Fitting a helical minibinder to a bacterial TIM barrel

How can a small helical protein hold on to a surface where oily and charged groups sit side by side? Aromatic rings and prolines offer places to bury nonpolar side chains, but the nearby acids and arginines need water or a polar partner. That is the problem posed by this site on a bacterial xylose isomerase-like TIM barrel domain-containing protein. Every structure and binding effect described here is computed, and none has been measured.

The target sequence: MTTTLPIALQLYTVRDLLREDFEGVIHRVAEIGYEGVETAGFPASTTPEKATRLFARLGLEVTSAHTPLPLGDDKNRVLDAAAVLDCRRIISGHLPPEEYASIDKIKRACGRLNEANAVAVANGLEFGVHNHWWEFQTVKGQYPYQFWLEELDPAIFFELDLYWIQSAGLDPVEIIKAFGNRAPLLHVKDGPTPSDTSAPMTAVGDGVLDYPDFIEAALSSAEWLIVELDRCATDMMTAVEKSYRYLSEIAI

The starting binder: EYSLAEQYKRQKKLYKDLKEKYDKKKKNHNDDDEDDKKDLKKLKKKLFRYELQLDEYGLFYDYYYKNR

The two are predicted to dock like this:
Amino acid sequence: MTTTLPIALQLYTVRDLLREDFEGVIHRVAEIGYEGVETAGFPASTTPEKATRLFARLGLEVTSAHTPLPLGDDKNRVLDAAAVLDCRRIISGHLPPEEYASIDKIKRACGRLNEANAVAVANGLEFGVHNHWWEFQTVKGQYPYQFWLEELDPAIFFELDLYWIQSAGLDPVEIIKAFGNRAPLLHVKDGPTPSDTSAPMTAVGDGVLDYPDFIEAALSSAEWLIVELDRCATDMMTAVEKSYRYLSEIAI
Amino acid sequence: EYSLAEQYKRQKKLYKDLKEKYDKKKKNHNDDDEDDKKDLKKLKKKLFRYELQLDEYGLFYDYYYKNR
Repeated sequence: MTTTLPIALQLYTVRDLLREDFEGVIHRVAEIGYEGVETAGFPASTTPEKATRLFARLGLEVTSAHTPLPLGDDKNRVLDAAAVLDCRRIISGHLPPEEYASIDKIKRACGRLNEANAVAVANGLEFGVHNHWWEFQTVKGQYPYQFWLEELDPAIFFELDLYWIQSAGLDPVEIIKAFGNRAPLLHVKDGPTPSDTSAPMTAVGDGVLDYPDFIEAALSSAEWLIVELDRCATDMMTAVEKSYRYLSEIAI
Repeated sequence: EYSLAEQYKRQKKLYKDLKEKYDKKKKNHNDDDEDDKKDLKKLKKKLFRYELQLDEYGLFYDYYYKNR
């Protein structure tokens, strides 16, 4: 039983391990105590149907799925996959910094995200947006994330990555408050040098991010903590376990 | 209006071009030159970002295209 928010794992974290032994890795994630998973596609070592049955058998909730935008040639692929996963929340997190490189481009990106939301909602899904660091850096003196708050349909939710927000030089507590109830999902990462976005990460709790303060700020708005380590200086499964232990033991 | 398959193909080319630029810069750089060191570090950060994007696109491509 957690003393705070429920904890999930973004499976991108263990992508290399999943290629080798999908079922064994997912069993280990459940054994550690993770209550959910977030997906980001699957390796060829499984199918969506096999993966979904495994999650259900192990009592792992699928909190969300990172997907391509459900637009154009990808529309039906994304919608069909969401139906197989029995997952209502899909998330776009892969718009590169080039899409935000000018005010005009930022507005076009918002338009595309609003279009994706309309498609998702028409098909019974919720659509969310996930950040990296560049959405929290200035473009002509303005932040792309402020255009998200101003121009995106209010039904669009956010998955805030607190590590990347701190990498951008902003205070995660202030950003959590600014997004409020629009940010039900939090990505949690850690590392010794967040200002160097190329630096390897560590287990959550071994780095410099002040997660007790961030989680306290998010208690009234967040529904899930979602661990994601893009790459780690140490053994990844060990870091995944240590991250869970640290987060589950935070006294709030 | 790019599909996932087109985005993945384009990102592979961008990564290849940047990797080549980085490798040439790394081979020819002067460790005693602070501007060279800064330039190399900027390229390394950009290369890392491209690697993460390729990893994500590859997982999406395997899931949405190769397993169907």

The binder has 68 residues and two helices, with the second making most of the contacts. Each variant is built on the best design so far and compared with it. Its mutations are carried forward only if it ranks better.

What does Y64->D do, late in the binder's second helix? Prediction: affinity decreases sharply. The tyrosine rests against target P68, R77, V78 and A81, with a backbone hydrogen bond to R77, whereas the variant has no reliable bound pose. A short, charged aspartate is probably a poor substitute for a ring on this largely nonpolar patch.

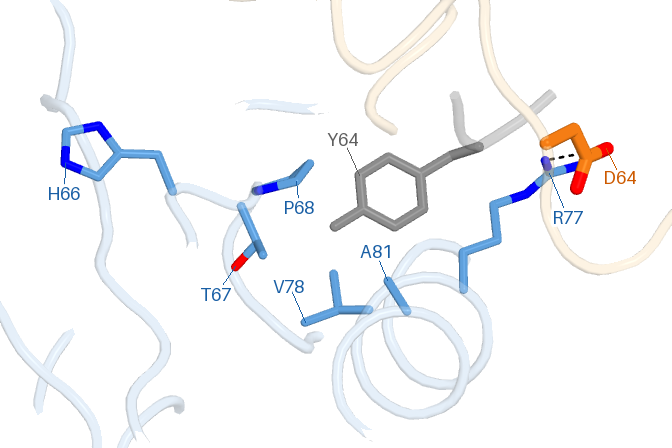
Y64->D near target P68, R77, V78 and A81, with the old side chain gray, the new one orange and target residues blue. Here and below, any dashes link polar atoms that lie close in one sampled model; a bond that most other predictions lack is treated as absent in the text.

How does the binder respond to Y57->F/Y64->K, both in the second helix? Prediction: it ranks far worse. Y57 normally leans on target H94, but no trustworthy pose emerges to show what phenylalanine does there. Its effect cannot be separated from the lysine's, although poor results with either charge at binder position 64 suggest that the tyrosine's nonpolar surface matters.

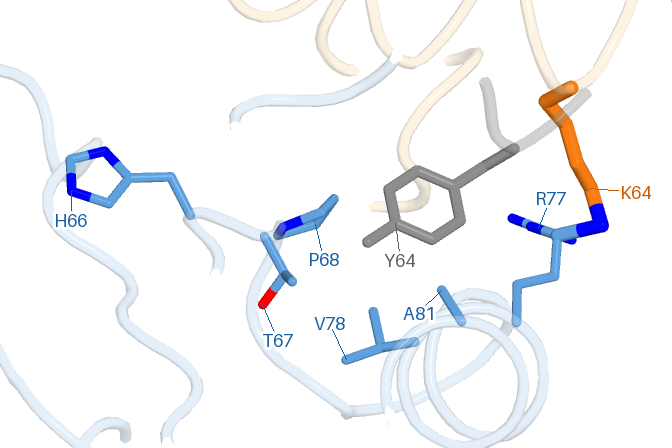
Y64->K beside target P68, R77, V78 and A81.

What about R68->V, at the binder's C-terminus? Prediction: affinity is about the same. The arginine only grazes target P48 and A81, and valine grazes P48, so there seems little to lose at this edge. Binder Y57 also slips off target H94 without an evident cost.

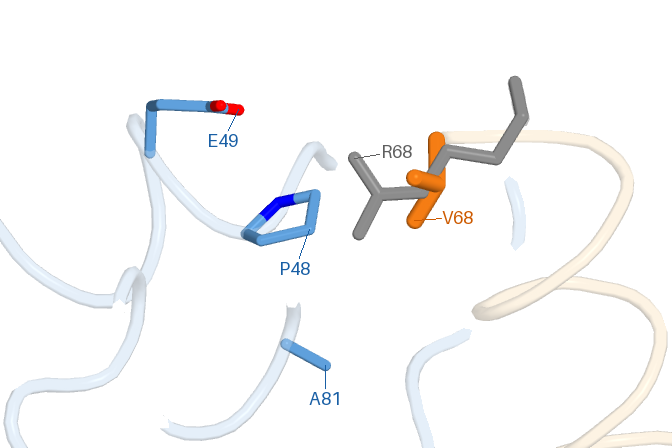
R68->V with target P48, E49 and A81.

Does F48->Y, in the second helix, change the picture? Prediction: the two designs are roughly level. Either ring lies against target T197, S198 and R231, and the added hydroxyl finds no hydrogen bond partner on the target. Binder Y57 again loses touch with target H94.

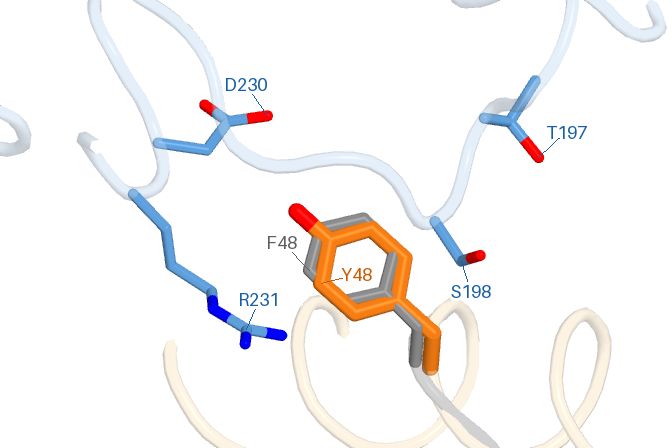
F48->Y alongside target T197, S198 and R231.

What follows from F60->V/Y65->E, toward the end of that helix? Prediction: the variant scores far below the starting design. F60 covers target A40, H66, T67, P68 and H94, while Y65 hydrogen-bonds to target D74 and lies along R77. The variant cannot be placed with confidence. Valine may leave a gap, and glutamate may repel D74, but the pair does not reveal which matters more.

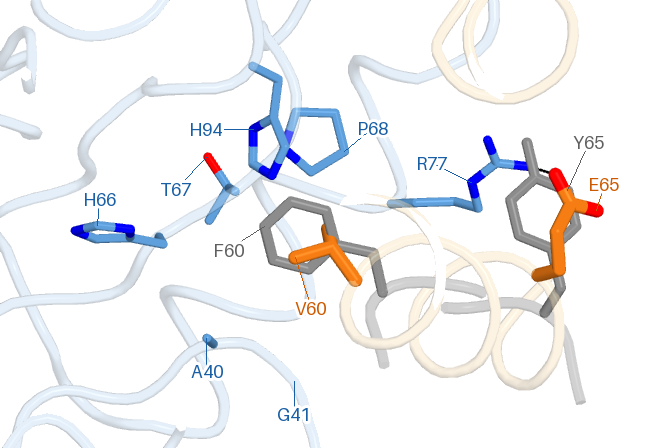
F60->V/Y65->E among target A40, H66, P68, R77 and H94.

How does Y50->R fare in the second helix? Prediction: affinity increases. The tyrosine only brushes target E98, while arginine forms a salt bridge with it. Binder R49 gives up its own bridge to E98, and binder L52 and Q53 gain contact with target W133 and W134, respectively. The benefit may therefore come from a better placed charge together with closer packing. This becomes the best design so far.

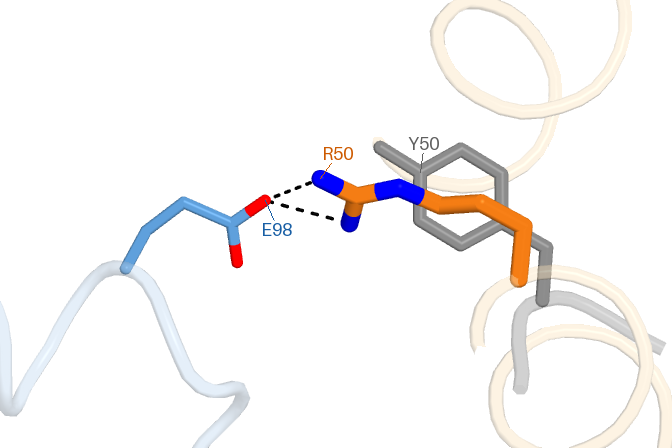
Y50->R next to target E98.

What happens with S3->T/E56->Y, in the N-terminal loop and second helix? Prediction: there is no clear change. Threonine, like serine, stays at the fringe near target D74. Binder E56 contacts target Y12 and hydrogen-bonds to H132, and tyrosine trades both for contact with H94. Several neighboring contacts shift too, including the loss of binder L52 against target W133. The hydrogen bond appears replaceable, at least in this combination.

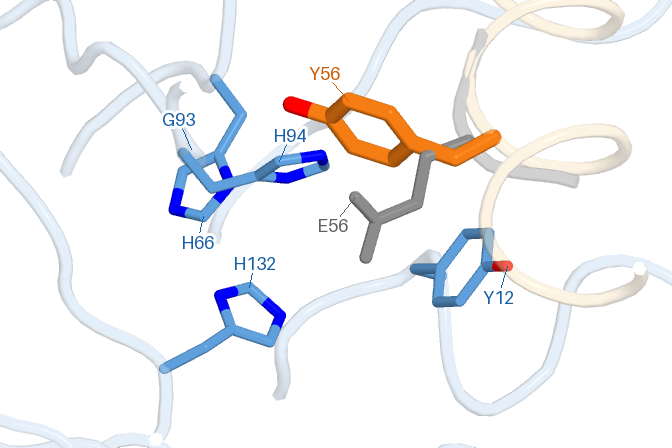
E56->Y with target Y12, H94 and H132.

And E56->D/L59->P, about a helical turn apart? Prediction: this pair is expected to hurt badly. The originals reach target Y12 and H132 from position 56, and Y12, R15 and A40 from position 59, but the variant yields no dependable pose. Aspartate shortens the reach, and proline lacks the backbone NH that a helix relies on. Helix distortion is a plausible cause, though neither mutation is tested alone.

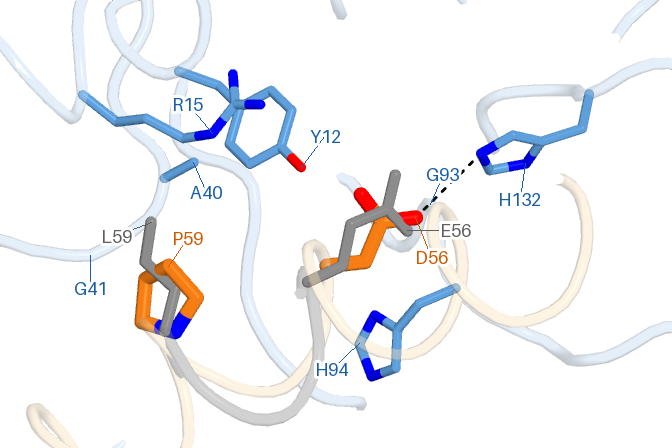
E56->D/L59->P near target Y12, R15, A40 and H132.

Where does Y65->F/R68->L, at the C-terminal end, leave the design? Prediction: it comes out far behind. Phenylalanine stays against target R77 but cannot make the tyrosine's hydrogen bond to D74, and leucine has only a glancing contact with target P48, where arginine rested. Binder Y64 loses its backbone bond to R77, and L52 and L59 each lose some packing, although Q11 gains a hydrogen bond to target E98. Since valine was tolerated at position 68, the missing hydroxyl is the likelier cause, but it is not isolated.

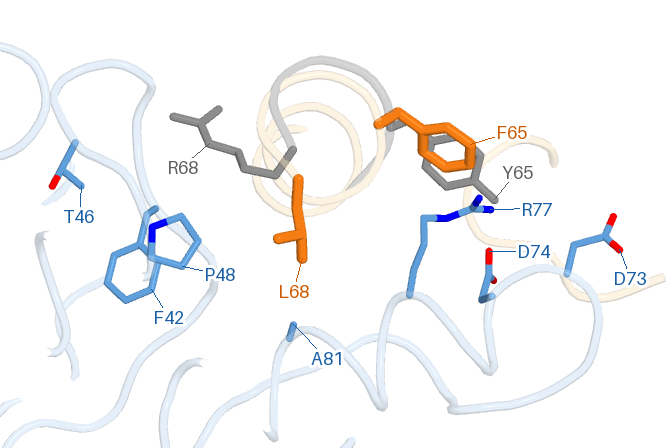
Y65->F/R68->L with target P48, D74, R77 and A81.

What is the effect of Y2->F, in the N-terminal loop? Prediction: the ranking hardly moves. Tyrosine skims target R112 and phenylalanine skims E99. Neither ring settles against the surface, which may be why the hydroxyl makes little difference.

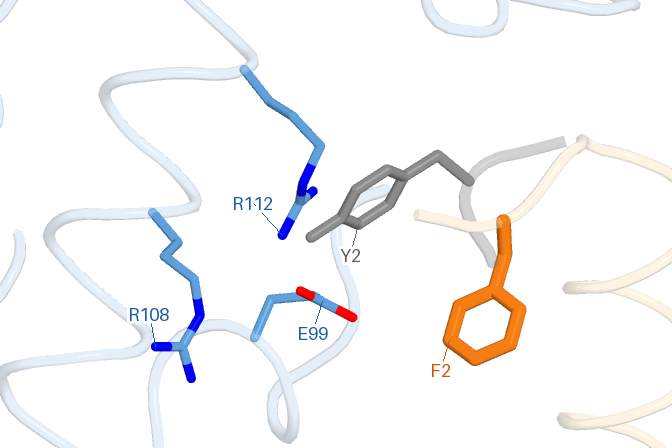
Y2->F in the vicinity of target E99 and R112.

How does Q53->I compare, within the second helix? Prediction: it ranks better. Glutamine sits against target P96 and W134, and isoleucine against P97 and W134. A hydrocarbon side chain probably suits these proline and tryptophan rings better than an amide that prefers water. The gain comes even though binder E56 nears the like-charged target D230, and binder F60 and Y63 lose contact with target H94 and A81, respectively. I53 joins R50 in the best design so far.

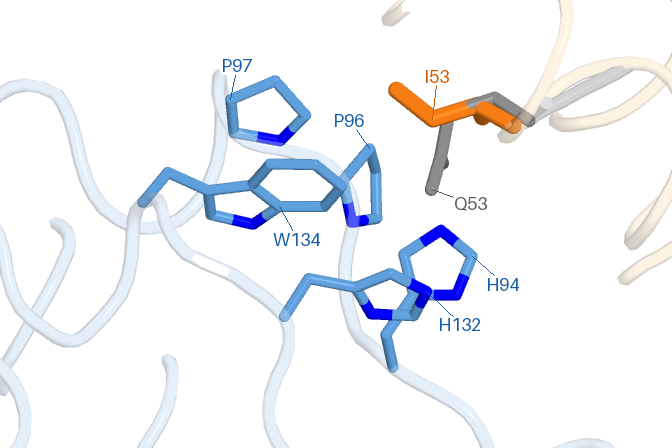
Q53->I beside target P96, P97 and W134.

What about its neighbor, with L52->M? Prediction: affinity is essentially unchanged. Both side chains nestle against target H132 and W133. They are nonpolar and similar in size, and methionine's extra flexibility finds no new partner.

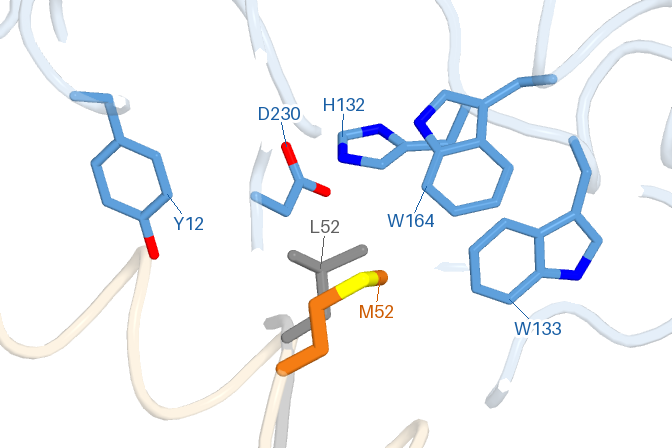
L52->M with target H132 and W133.

Does S3->I matter, back in the N-terminal loop? Prediction: the variant scores about level. Isoleucine makes fuller contact with target D73 than serine does, but it offers the acid no polar partner. Binder Y2 and F60 gain contact with target R112 and H94, respectively, while binder L52 leaves target W133. More contact does not necessarily mean a better rank.

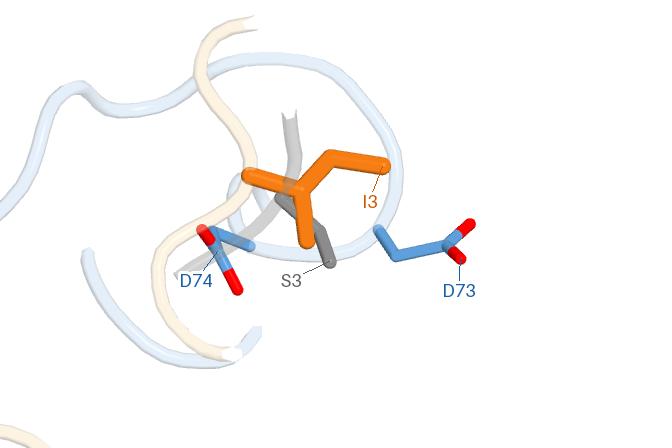
S3->I next to target D73 and D74.

What comes of Y2->F/L59->Y, in that loop and the second helix? Prediction: the pair is expected to help. F2 remains peripheral. Y59 keeps leucine's contacts with target Y12, R15 and A40 and adds a hydrogen bond to the A40 backbone. Nearby, binder I53 reaches target W133 and E56 gains a backbone bond to target Y12, while binder L52 shifts from W133 to R231 and F60 leaves T67 and P68. Because Y2->F alone made little difference earlier, Y59 is the likely source of the gain. Both mutations are carried forward.

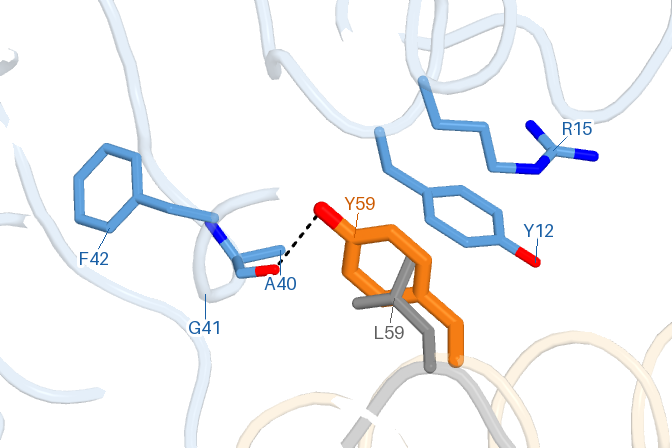
L59->Y with target Y12, R15 and A40.

How does this design take S3->T/F48->Y? Prediction: it comes out neither ahead nor behind. Threonine sits more closely against target D74, and the ring at binder position 48 keeps target T197 and S198 while exchanging A199 for R231. As before, either aromatic residue seems to serve.

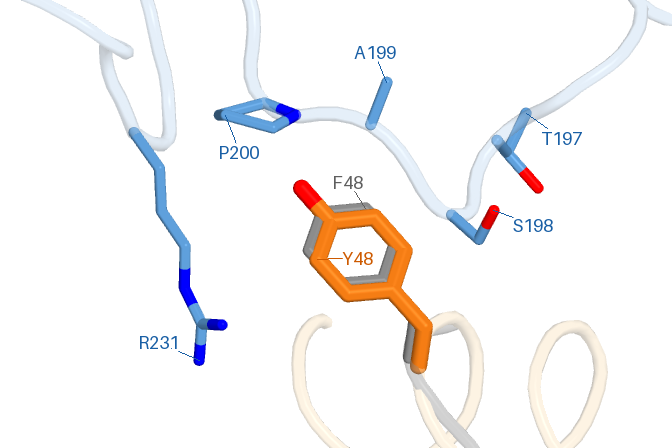
F48->Y near target T197, S198, A199 and R231.

What does F2->M/K45->Y bring to the N-terminal loop and second helix? Prediction: affinity stays much the same. Methionine has no lasting contact with the target, where phenylalanine had faint ones. Tyrosine rests on target T197, which lysine only brushed, but this added contact at the rim brings no evident net benefit.

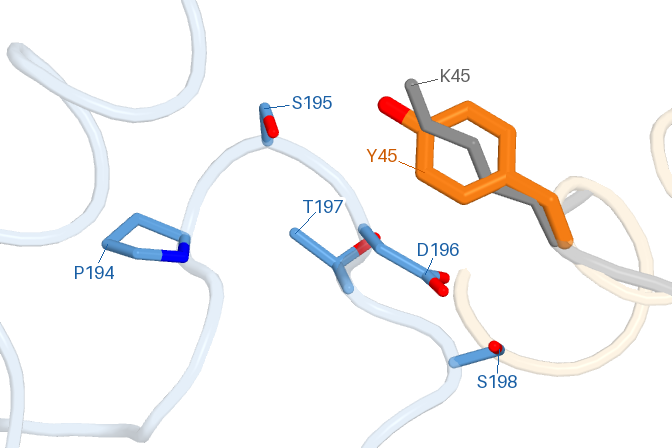
K45->Y along the target loop from P194 to S198.

And S3->T/K45->M, in the same regions? Prediction: the result is close to a tie. Threonine only flanks target D73 and D74, and methionine lightly touches target S195, T197 and S198. Binder Q7 loses contact with target P96. Neither mutated position seems engaged enough to have much influence.

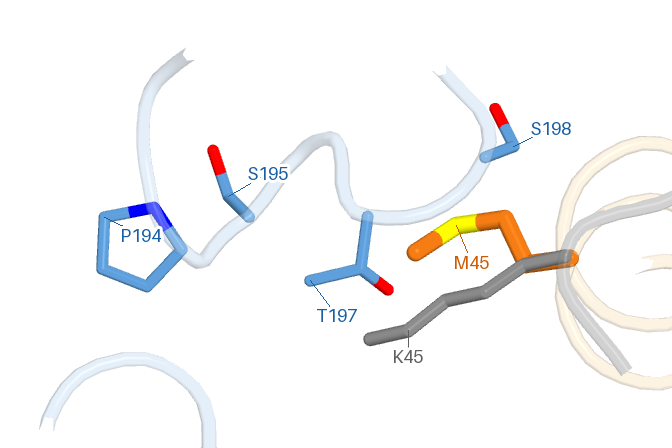
K45->M with target S195, T197 and S198.

What happens with F60->L, in the second helix? Prediction: it ranks about the same. Phenylalanine contacts target A40, H66 and H94, and leucine keeps only A40. Binder Y59 loses its hydrogen bond to the A40 backbone, while binder Y63 and Y64 gain contact with target P48 and T67, respectively, perhaps compensating. A ring is apparently optional at position 60 in this design, and Y59's hydrogen bond may not be the whole reason for its earlier benefit.

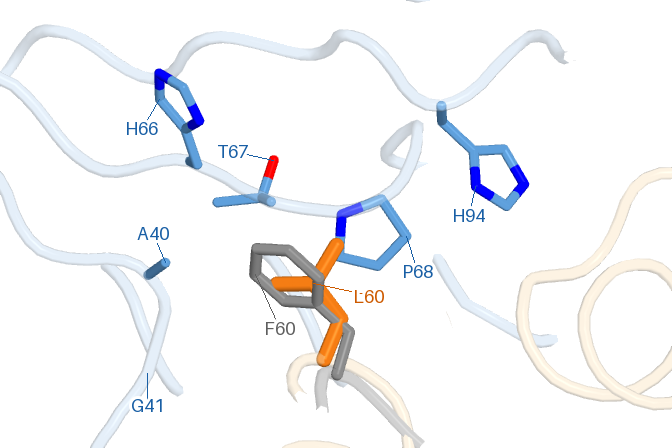
F60->L among target A40, H66 and H94.

The best design overall carries Y2->F/Y50->R/Q53->I/L59->Y. It ranks far better than the start, and its interface is predicted with confidence.

The final binder: EFSLAEQYKRQKKLYKDLKEKYDKKKKNHNDDDEDDKKDLKKLKKKLFRRELILDEYGYFYDYYYKNR

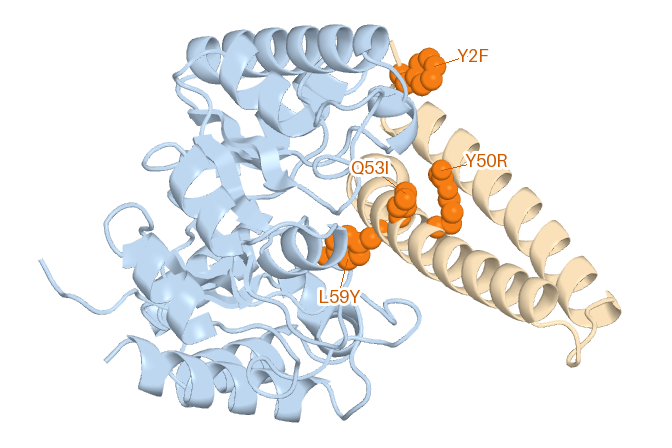
The final complex, with the target pale blue, the binder pale orange and the side chains that differ from the start as orange spheres.

What does this target want from a binder? The predictions favor a second helix that matches each patch it crosses. At binder position 50, they favor arginine facing target E98. At 53, they favor a nonpolar side chain such as isoleucine against target P97, W133 and W134. At 59, tyrosine appears well suited to target Y12, R15 and A40. They also favor keeping binder Y64 on the patch formed by target P68, R77, V78 and A81 and, less certainly, Y65 with its hydroxyl directed at target D74.

Other binder positions allow some choice: phenylalanine or tyrosine at 48, leucine or methionine at 52, phenylalanine or leucine at 60, and possibly tyrosine for glutamate at 56. Positions 2, 3 and 45 show little sign of a preference. The clearest thing to avoid is a charged residue at 64. Proline at 59, valine at 60 and loss of the tyrosine at 65 also deserve caution, though each of those large predicted setbacks involves a second mutation.